# Mutating an antibody Fv against a PemK/MazF family toxin

The target was a type II toxin-antitoxin system PemK/MazF family toxin from Sphingomonadales.

Target sequence: MTVFEPGAIVHAPFPHVERAVIVRRPALILATFDTQDTGIGPLAWALMITNAARPAWRGDVLIPDAESIGLLIPSKVRTAKVTTIATGDAIRIGRLDGRVWTEVRSIVLDALDIC

Starting Fv, with VH and VL each numbered sequentially: VH: DVQLQESGPSLVKPSQTLSLTCSVTGDLLSNVGWSWIRKFPGNRLEYMGFVHTSDNYFYNPSLKSRISITRDTSKNQYYLDLNSVTTEDTATYYCANYNLVYWGQGTLVTVSA VL: DIVLTQSPATLSVTPGNSVSLSCRASQSIENNLHWYQQKSHESPRLLIKYASYRNSGIPSRFSGSGSGTDFTLSINSVETEDFGMYFCQQFYQNPKTFGGGTKLEIK

In silico complex, binder last:
Amino acid sequence: MTVFEPGAIVHAPFPHVERAVIVRRPALILATFDTQDTGIGPLAWALMITNAARPAWRGDVLIPDAESIGLLIPSKVRTAKVTTIATGDAIRIGRLDGRVWTEVRSIVLDALDIC
Amino acid sequence: DVQLQESGPSLVKPSQTLSLTCSVTGDLLSNVGWSWIRKFPGNRLEYMGFVHTSDNYFYNPSLKSRISITRDTSKNQYYLDLNSVTTEDTATYYCANYNLVYWGQGTLVTVSA
Amino acid sequence: DIVLTQSPATLSVTPGNSVSLSCRASQSIENNLHWYQQKSHESPRLLIKYASYRNSGIPSRFSGSGSGTDFTLSINSVETEDFGMYFCQQFYQNPKTFGGGTKLEIK
Repeated sequence: MTVFEPGAIVHAPFPHVERAVIVRRPALILATFDTQDTGIGPLAWALMITNAARPAWRGDVLIPDAESIGLLIPSKVRTAKVTTIATGDAIRIGRLDGRVWTEVRSIVLDALDIC
Repeated sequence: DVQLQESGPSLVKPSQTLSLTCSVTGDLLSNVGWSWIRKFPGNRLEYMGFVHTSDNYFYNPSLKSRISITRDTSKNQYYLDLNSVTTEDTATYYCANYNLVYWGQGTLVTVSA
Repeated sequence: DIVLTQSPATLSVTPGNSVSLSCRASQSIENNLHWYQQKSHESPRLLIKYASYRNSGIPSRFSGSGSGTDFTLSINSVETEDFGMYFCQQFYQNPKTFGGGTKLEIK
């Protein structure tokens, strides 16, 4: 039902690692998978989006003009933090600029040894 | 340059349904979910819920099954229906985007016999 | 529901002085807190995002701090246009909730 294109930015529910509570966080959609036979609903691979001010990791990609694309604070894509999310509960908030998306995609492909 | 405007009746009788419309203009790509909030006399704000799609919405449990938030994307309009109102539902009603950055001007609805 | 307790309920200040407004959450909300200003007959205006980030167009005399359960909105050198209601709002989990507000008024 809910399908997001690669490069979409969503606000998605995540289980809290230490509490039995769901928190919503921004994430970047890499790919969506149809799970029609499972009763689970569609899934996506996503990269975490975090505050740009957090200490840099190798592979972090800054998001220029984050507020213009629906992120409320300066933000970056943390390419080292991949996760699976249920897209049925995700809310679209924006889309990465093509240049930034190309940079992120290149880093991911390089990590998979596909370049 | 996102603009929101509430419209609907300013007076509703007890036991009737309160129905409001939010009309939205401007760039909406980053703001695809929409919320309703109300402010009671005495300055208490209550988040009522949001709609993103028919299957992706949230209603405040305090309102139980009395609330419905729906959308008509062809008109860029979003609707609040609150059933079985009482005088305790007298409030100023605001529409806003999902993350509560853009707010309408608000509309006062009085529930009175 | 996460309860946000604002104090004081009313704060009287002479323009030019500085003030601090408190918001306390009933459980940790990390930095998932917004501050709003609402003047008479207006809609809420977003001041501070994520506890400490000023929204576009907000004067630099407004600042926010705190994380976890204790949050502060500071107004350095209050101006006459700053009088009105101030609300904190958490978005850590649904339902989103608001504090009871602090009224900032002229002394």

All structures and binding effects described here came from computational prediction, not laboratory measurement.

## Round 1

VH G33A changed a CDR-H1 glycine that had no steady target contact. The variant was predicted to be a better binder than the starting design and became the baseline. Ala33 rested against target Ile91, so its methyl group probably filled a small gap beside that hydrophobic side chain.

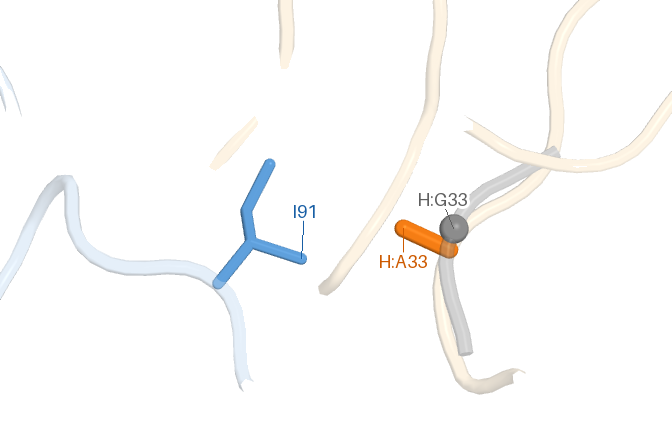
VH G33A beside target Ile91, with the old side chain gray, the new one orange and target residues blue. Here and below, any dashes link polar atoms that lie close in one sampled model; the text counts only contacts that most of the models share.

## Round 2

VL Y92F + Q93Y altered CDR-L3, where Tyr92 hydrogen-bonded to target His16 and touched Val23, while Gln93 grazed target Val21 and Ile22. Predicted affinity was about the same, and the baseline stayed. Phe92 lay against target His16, Val23 and Arg25 and made a backbone hydrogen bond with Arg24. Tyr93 hydrogen-bonded to target Arg19 and touched Val21 and Val23. These gains may have offset the lost His16 bond.

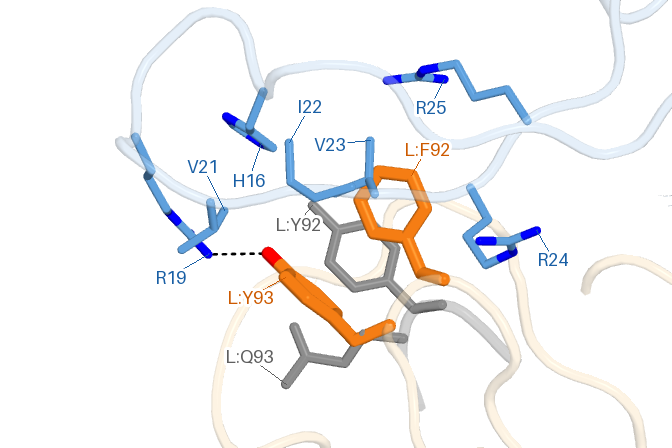
VL Y92F + Q93Y with target His16, Arg19, Val21, Val23, Arg24 and Arg25.

## Round 3

This round combined VH L29I + H52D with VL Q93D + N94L. His52, in CDR-H2, touched target Ile91 and hydrogen-bonded to the Ala90 backbone. Leu29, Gln93 and Asn94 only brushed target Arg92, Val21/Ile22 and Arg24, respectively. The variant performed far worse than the baseline in prediction and could not be placed reliably. Putting a charge beside Ile91 was a plausible cause, though not an isolated one.

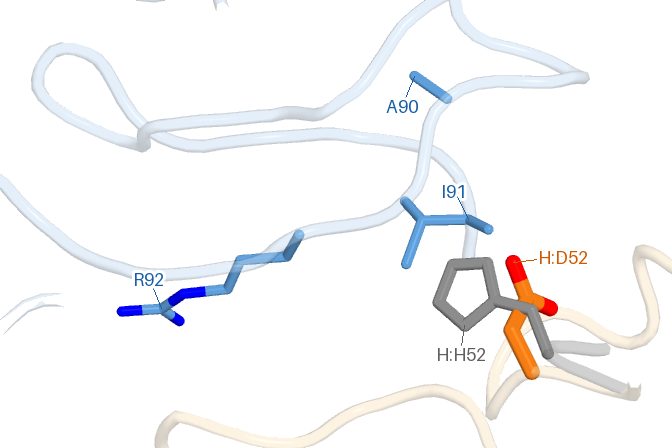
VH H52D overlaid on the baseline pose, with target Ala90, Ile91 and Arg92.

## Round 4

VH H52N alone replaced the histidine contacting target Ala90 and Ile91. The variant was predicted to bind far worse than the baseline, with no dependable binding mode. Asparagine can hydrogen-bond, but its small amide probably could not substitute for a flat ring against Ile91.

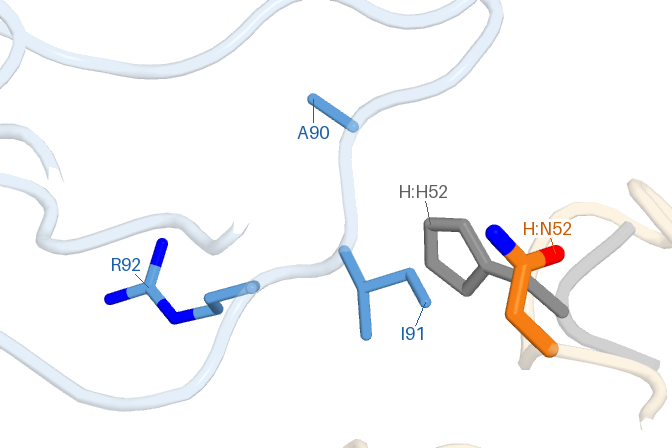
VH H52N with target Ala90, Ile91 and Arg92.

## Round 5

VH V32Q + VL N94L changed a CDR-H1 valine lying against target Arg92 and a CDR-L3 asparagine skimming target Arg24. Predicted affinity improved, and both mutations entered the baseline. Gln32 only grazed Arg92, but Leu94 settled against Arg24, and VH His52 gained a hydrogen bond to the Arg92 backbone. Leucine may suit the aliphatic stretch of arginine, although neither mutation could be credited alone.

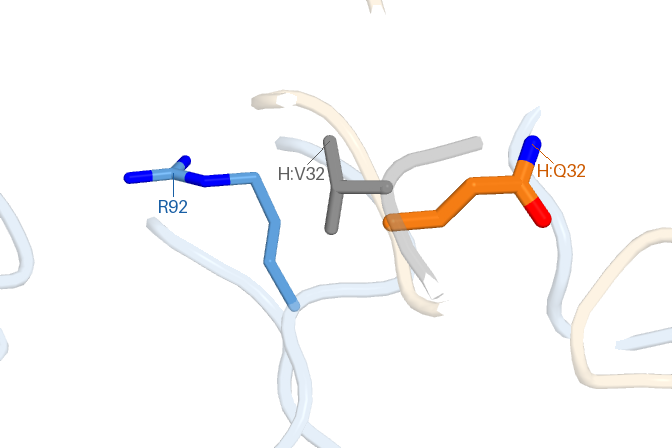
VH V32Q beside target Arg92.

## Round 6

VH H52N + S54P altered CDR-H2. His52 now touched target Phe4 and Ile91 and bonded to the Ala90 and Arg92 backbone, while Ser54 had no steady contact. The variant performed worse than the baseline in prediction. Asn52 kept only Ile91, and Pro54 added no contact. VH Ala33 also lost target Ile91, and VL Glu30 lost its bond to target His16. Given round 4, Asn52 was the likelier cause.

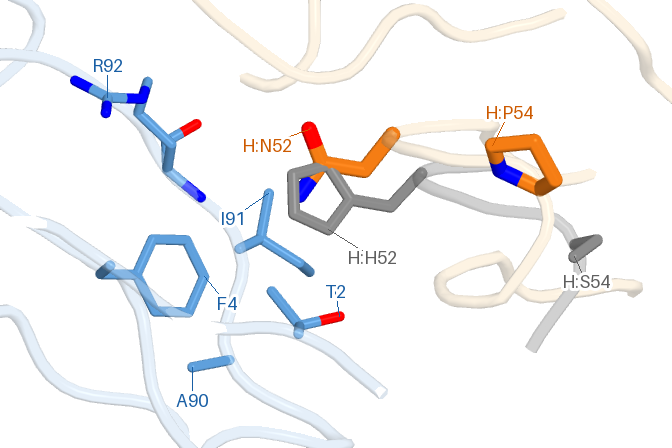
VH H52N + S54P with target Phe4, Ala90, Ile91 and Arg92.

## Round 7

VH H52N + VL K96Y replaced the same histidine and a CDR-L3 lysine with no steady target contact. The variant was predicted to be a worse binder than the baseline. Asn52 kept Ile91 and the backbone bonds but lost Phe4, while Tyr96 brushed target His11 and Arg24. VH Thr53 and VL Phe91 gained contacts, but VH Ala33, VH Asn56 and VL Ser28 lost some. Hydrogen bonding alone apparently did not replace the ring.

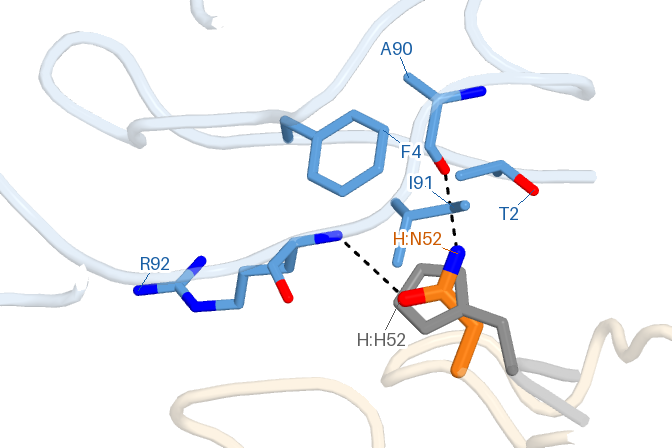
VH H52N with target Phe4, Ala90, Ile91 and Arg92.

## Round 8

VH N56D changed a CDR-H2 asparagine that touched target Asp89 and hydrogen-bonded to the Gly88 and Ala90 backbone. Predicted affinity fell sharply, and no trustworthy complex emerged. Aspartate has nearly the same shape, but it cannot donate a side-chain hydrogen bond and would probably be repelled by Asp89.

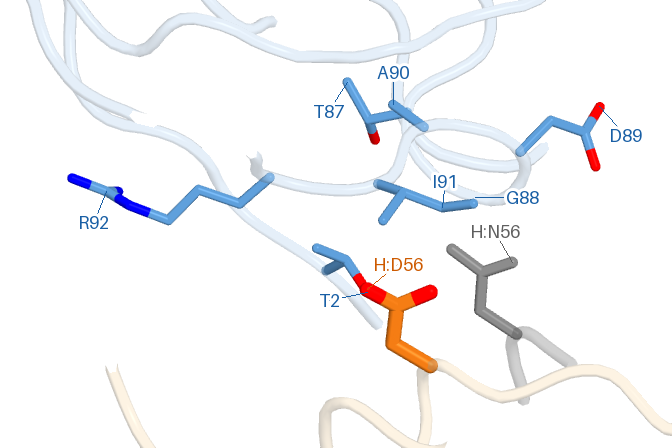
VH N56D with target Gly88, Asp89 and Ala90.

## Round 9

This round joined VH T53E + D55T to VL E30R + Y53R. The CDR-H2 residues grazed target Thr2 and Gly88, respectively. Glu30, in CDR-L1, bonded to target His16 and formed a salt bridge with Arg25. Tyr53, in CDR-L2, bonded to target Asn51 and covered Ile73 and Pro74. The variant performed far worse than the baseline in prediction, and its placement was uncertain. Charge reversal beside Arg25 and loss of the tyrosine ring were both plausible causes.

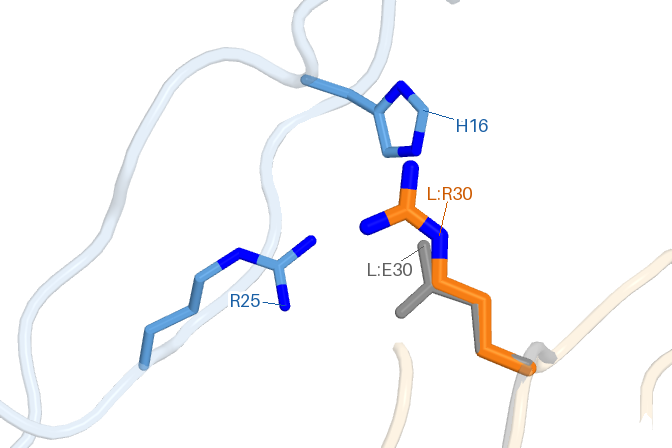
VL E30R overlaid on the baseline pose, with target His16 and Arg25.

## Round 10

VH A33G accompanied VL Y50H + Y53F + L94R. Ala33 touched target Ile91, Tyr50 in CDR-L2 covered target Leu72 and Ile73, Tyr53 contacted target Asn51, Ile73 and Pro74, and Leu94 met target Arg24. The variant was predicted to bind far worse than the baseline and lacked a credible pose. It undid round 1, removed tyrosine hydroxyls and put a positive charge near Arg24, any of which could have contributed.

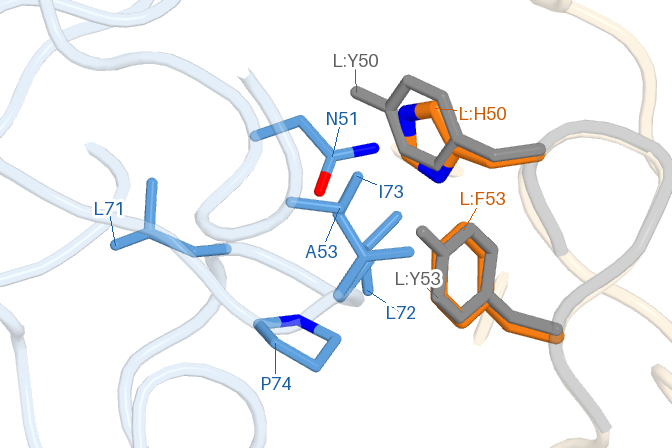
VL Y53F + Y50H overlaid on the baseline pose, with target Asn51, Leu72, Ile73 and Pro74.

## Round 11

VH H52N came with VL E30L + Y92F + Q93D. His52 held the target's Phe4 and Ala90–Arg92 patch, Glu30 engaged target His16 and Arg25, Tyr92 touched target Val23, and Gln93 skimmed target Val21 and Ile22. Predicted affinity worsened greatly, with no reliable pose. Weakening the VH and VL contacts together may have been too much.

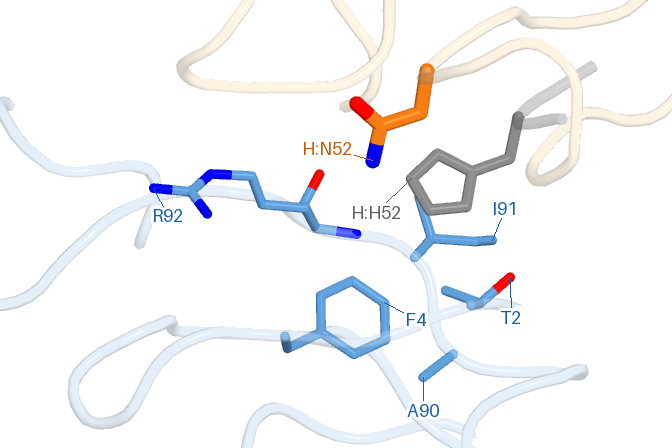
VH H52N with target Phe4, Ala90, Ile91 and Arg92.

## Round 12

This round combined VH T53S + S54P + N99Q with VL N32D. Thr53 grazed target Thr2, and Asn99 in CDR-H3 touched target Leu72. Neither Ser54 nor Asn32, in CDR-L1, had a steady contact. The variant performed better in prediction and became the baseline. Asp32 formed a salt bridge with target Arg25. The mutated VH positions kept their contact pattern, although His52 lost its Ala90 bond. The added charge pairing was the most evident explanation, but it was not tested alone.

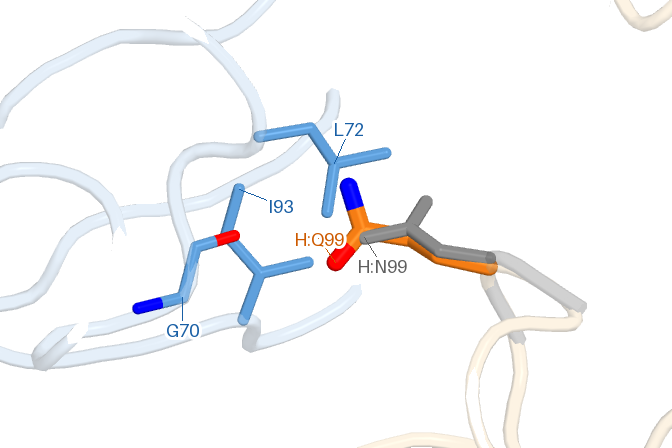
VH N99Q with target Gly70, Leu72 and Ile93.

## Round 13

VH H52N was tried on the new baseline, where His52 touched target Phe4 and Ile91 and bonded to the Arg92 backbone. The variant was predicted to be a worse binder. Asn52 retained only Ile91, suggesting that histidine supplied both useful bulk and a well-placed polar group.

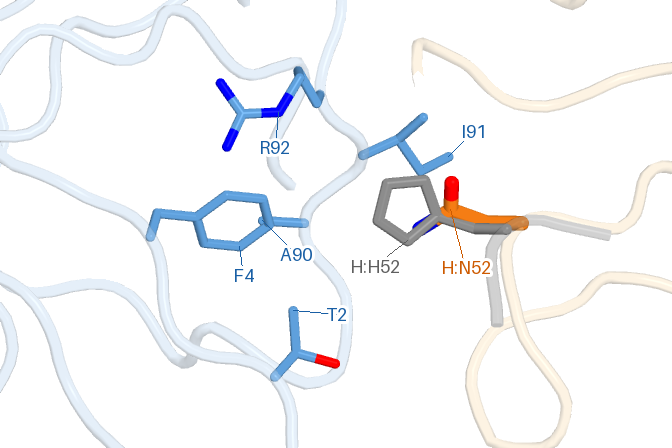
VH H52N with target Phe4, Ala90, Ile91 and Arg92.

## Round 14

VL K96Y alone replaced the lysine that made no steady target contact. Predicted affinity was essentially maintained, and the baseline stayed. Tyr96 only brushed target His11 and Arg24, probably too lightly to matter. This also pointed to H52N as the liability in round 7.

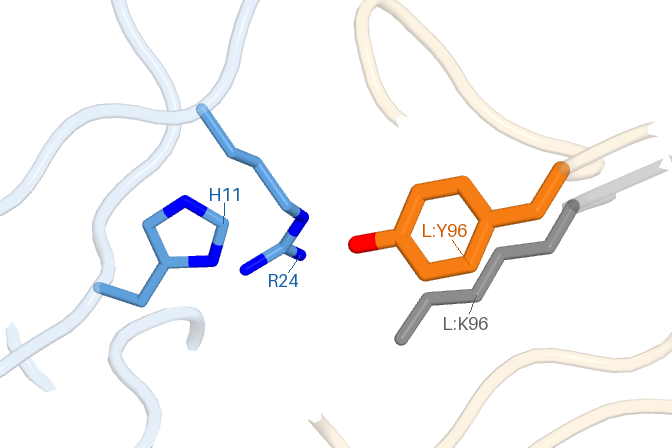
VL K96Y with target His11 and Arg24.

## Round 15

VH F50V + D55T + N56D + Y98L altered CDR-H2 and CDR-H3. Phe50 and Tyr98 touched target Ile91, and Tyr98 also lay against and hydrogen-bonded to target His11. Asp55 bonded to the target backbone at Met1, and Asn56 at Gly88 and Ala90. The variant performed far worse than the baseline in prediction and had no convincing placement. N56D had been damaging alone, so the cost of the other mutations remained unclear.

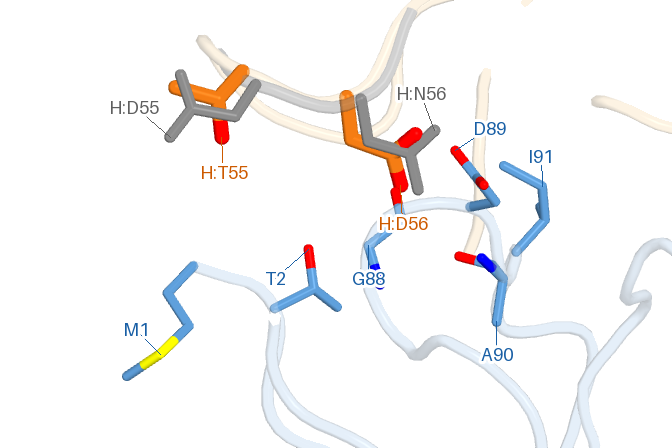
VH N56D + D55T overlaid on the baseline pose, with target Met1, Gly88, Asp89 and Ala90.

## Round 16

VH S30T + H52N changed a CDR-H1 serine grazing target Arg92 and the histidine contacting target Phe4, Ile91 and Arg92. The variant was predicted to bind worse than the baseline. Thr30 remained peripheral and Asn52 kept only Ile91, so the lost histidine contacts probably explained the result.

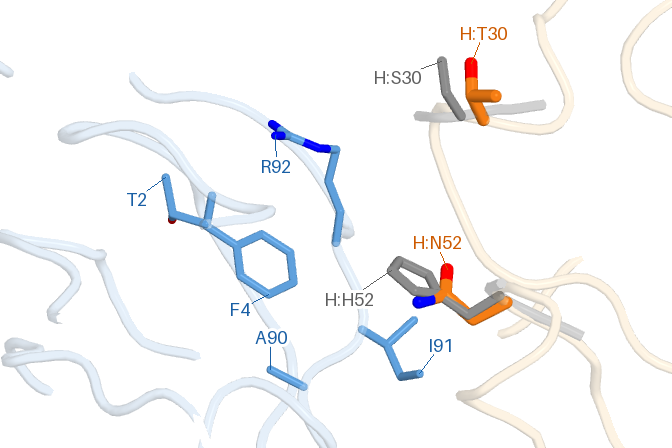
VH H52N + S30T with target Phe4, Ile91 and Arg92.

## Round 17

VH S30E + Y98V replaced that serine and the tyrosine spanning target His11 and Ile91. Predicted affinity dropped steeply. Glu30 in VH merely grazed target Arg92. Val98 kept Ile91 but lost His11, which VH Gln99 now touched. Valine's short reach and lack of a hydroxyl were likely responsible, though Y98V was not isolated.

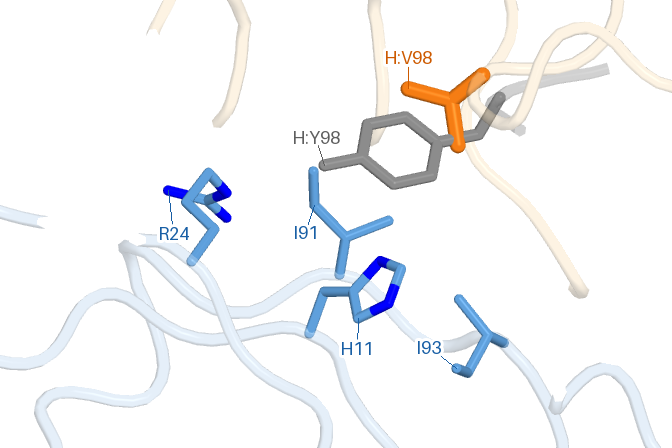
VH Y98V with target His11, Arg24, Ile91 and Ile93.

## Round 18

VH H52N + VL E30L replaced the histidine beside target Phe4, Ile91 and Arg92 and the glutamate engaging target His16 and Arg25. The variant performed worse than the baseline in prediction. Asn52 made only glancing contacts, and Leu30 traded its polar interactions for target Val23. CDR-H1 gained contacts with target Arg92 and Ile93, but VH Ala33 lost Ile91 and VH Asn56 lost its Gly88 bond. Since H52N alone was also worse, the cost of E30L was uncertain.

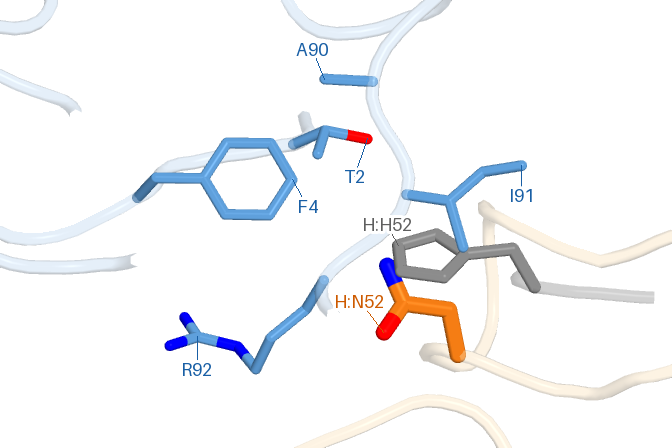
VH H52N with target Phe4, Ala90, Ile91 and Arg92.

## The resulting design

The best design came from round 12 and carried VH V32Q + G33A + T53S + S54P + N99Q and VL N32D + N94L. It was predicted to bind far better than the starting Fv, with moderate confidence in the modelled interface.

Final sequence: VH: DVQLQESGPSLVKPSQTLSLTCSVTGDLLSNQAWSWIRKFPGNRLEYMGFVHSPDNYFYNPSLKSRISITRDTSKNQYYLDLNSVTTEDTATYYCANYQLVYWGQGTLVTVSA VL: DIVLTQSPATLSVTPGNSVSLSCRASQSIENDLHWYQQKSHESPRLLIKYASYRNSGIPSRFSGSGSGTDFTLSINSVETEDFGMYFCQQFYQLPKTFGGGTKLEIK

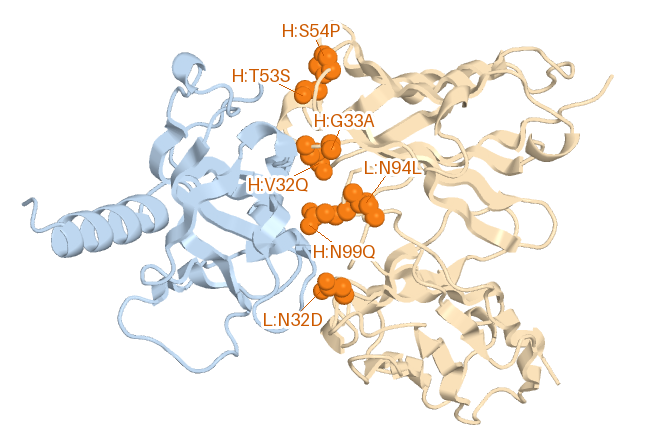
The final complex, with the target pale blue, the binder pale orange and side chains that differ from the start as orange spheres.

## What the predictions favored

Around target Ile91, the predictions favored close packing by VH Ala33, Phe50, His52 and Tyr98. Single mutations supported alanine over glycine at VH 33, histidine over asparagine at VH 52, and a neutral amide at VH 56 for bonding to the backbone beside target Asp89. A long, hydrogen-bonding aromatic at VH 98 appeared to suit target His11.

Target Arg25 was matched by the acidic VL Glu30 and Asp32. The hydrophobic stretch from target Leu72 to Pro74 was covered by VL Tyr50 and Tyr53 and VH Gln99 and Val101, with the framework residue VL Lys49 also pairing with target Glu67. Evidence for these preferences came from modelled contacts and combined mutations, so it was less direct. VL 92, 93 and 96 tolerated the aromatic substitutions of rounds 2 and 14 without predicted gain.

The predictions argued most clearly against replacing VH His52 with asparagine or placing an acid at VH 56. More tentatively, they disfavored smaller side chains in place of the interface aromatics and positive charges facing target Arg24 or Arg25.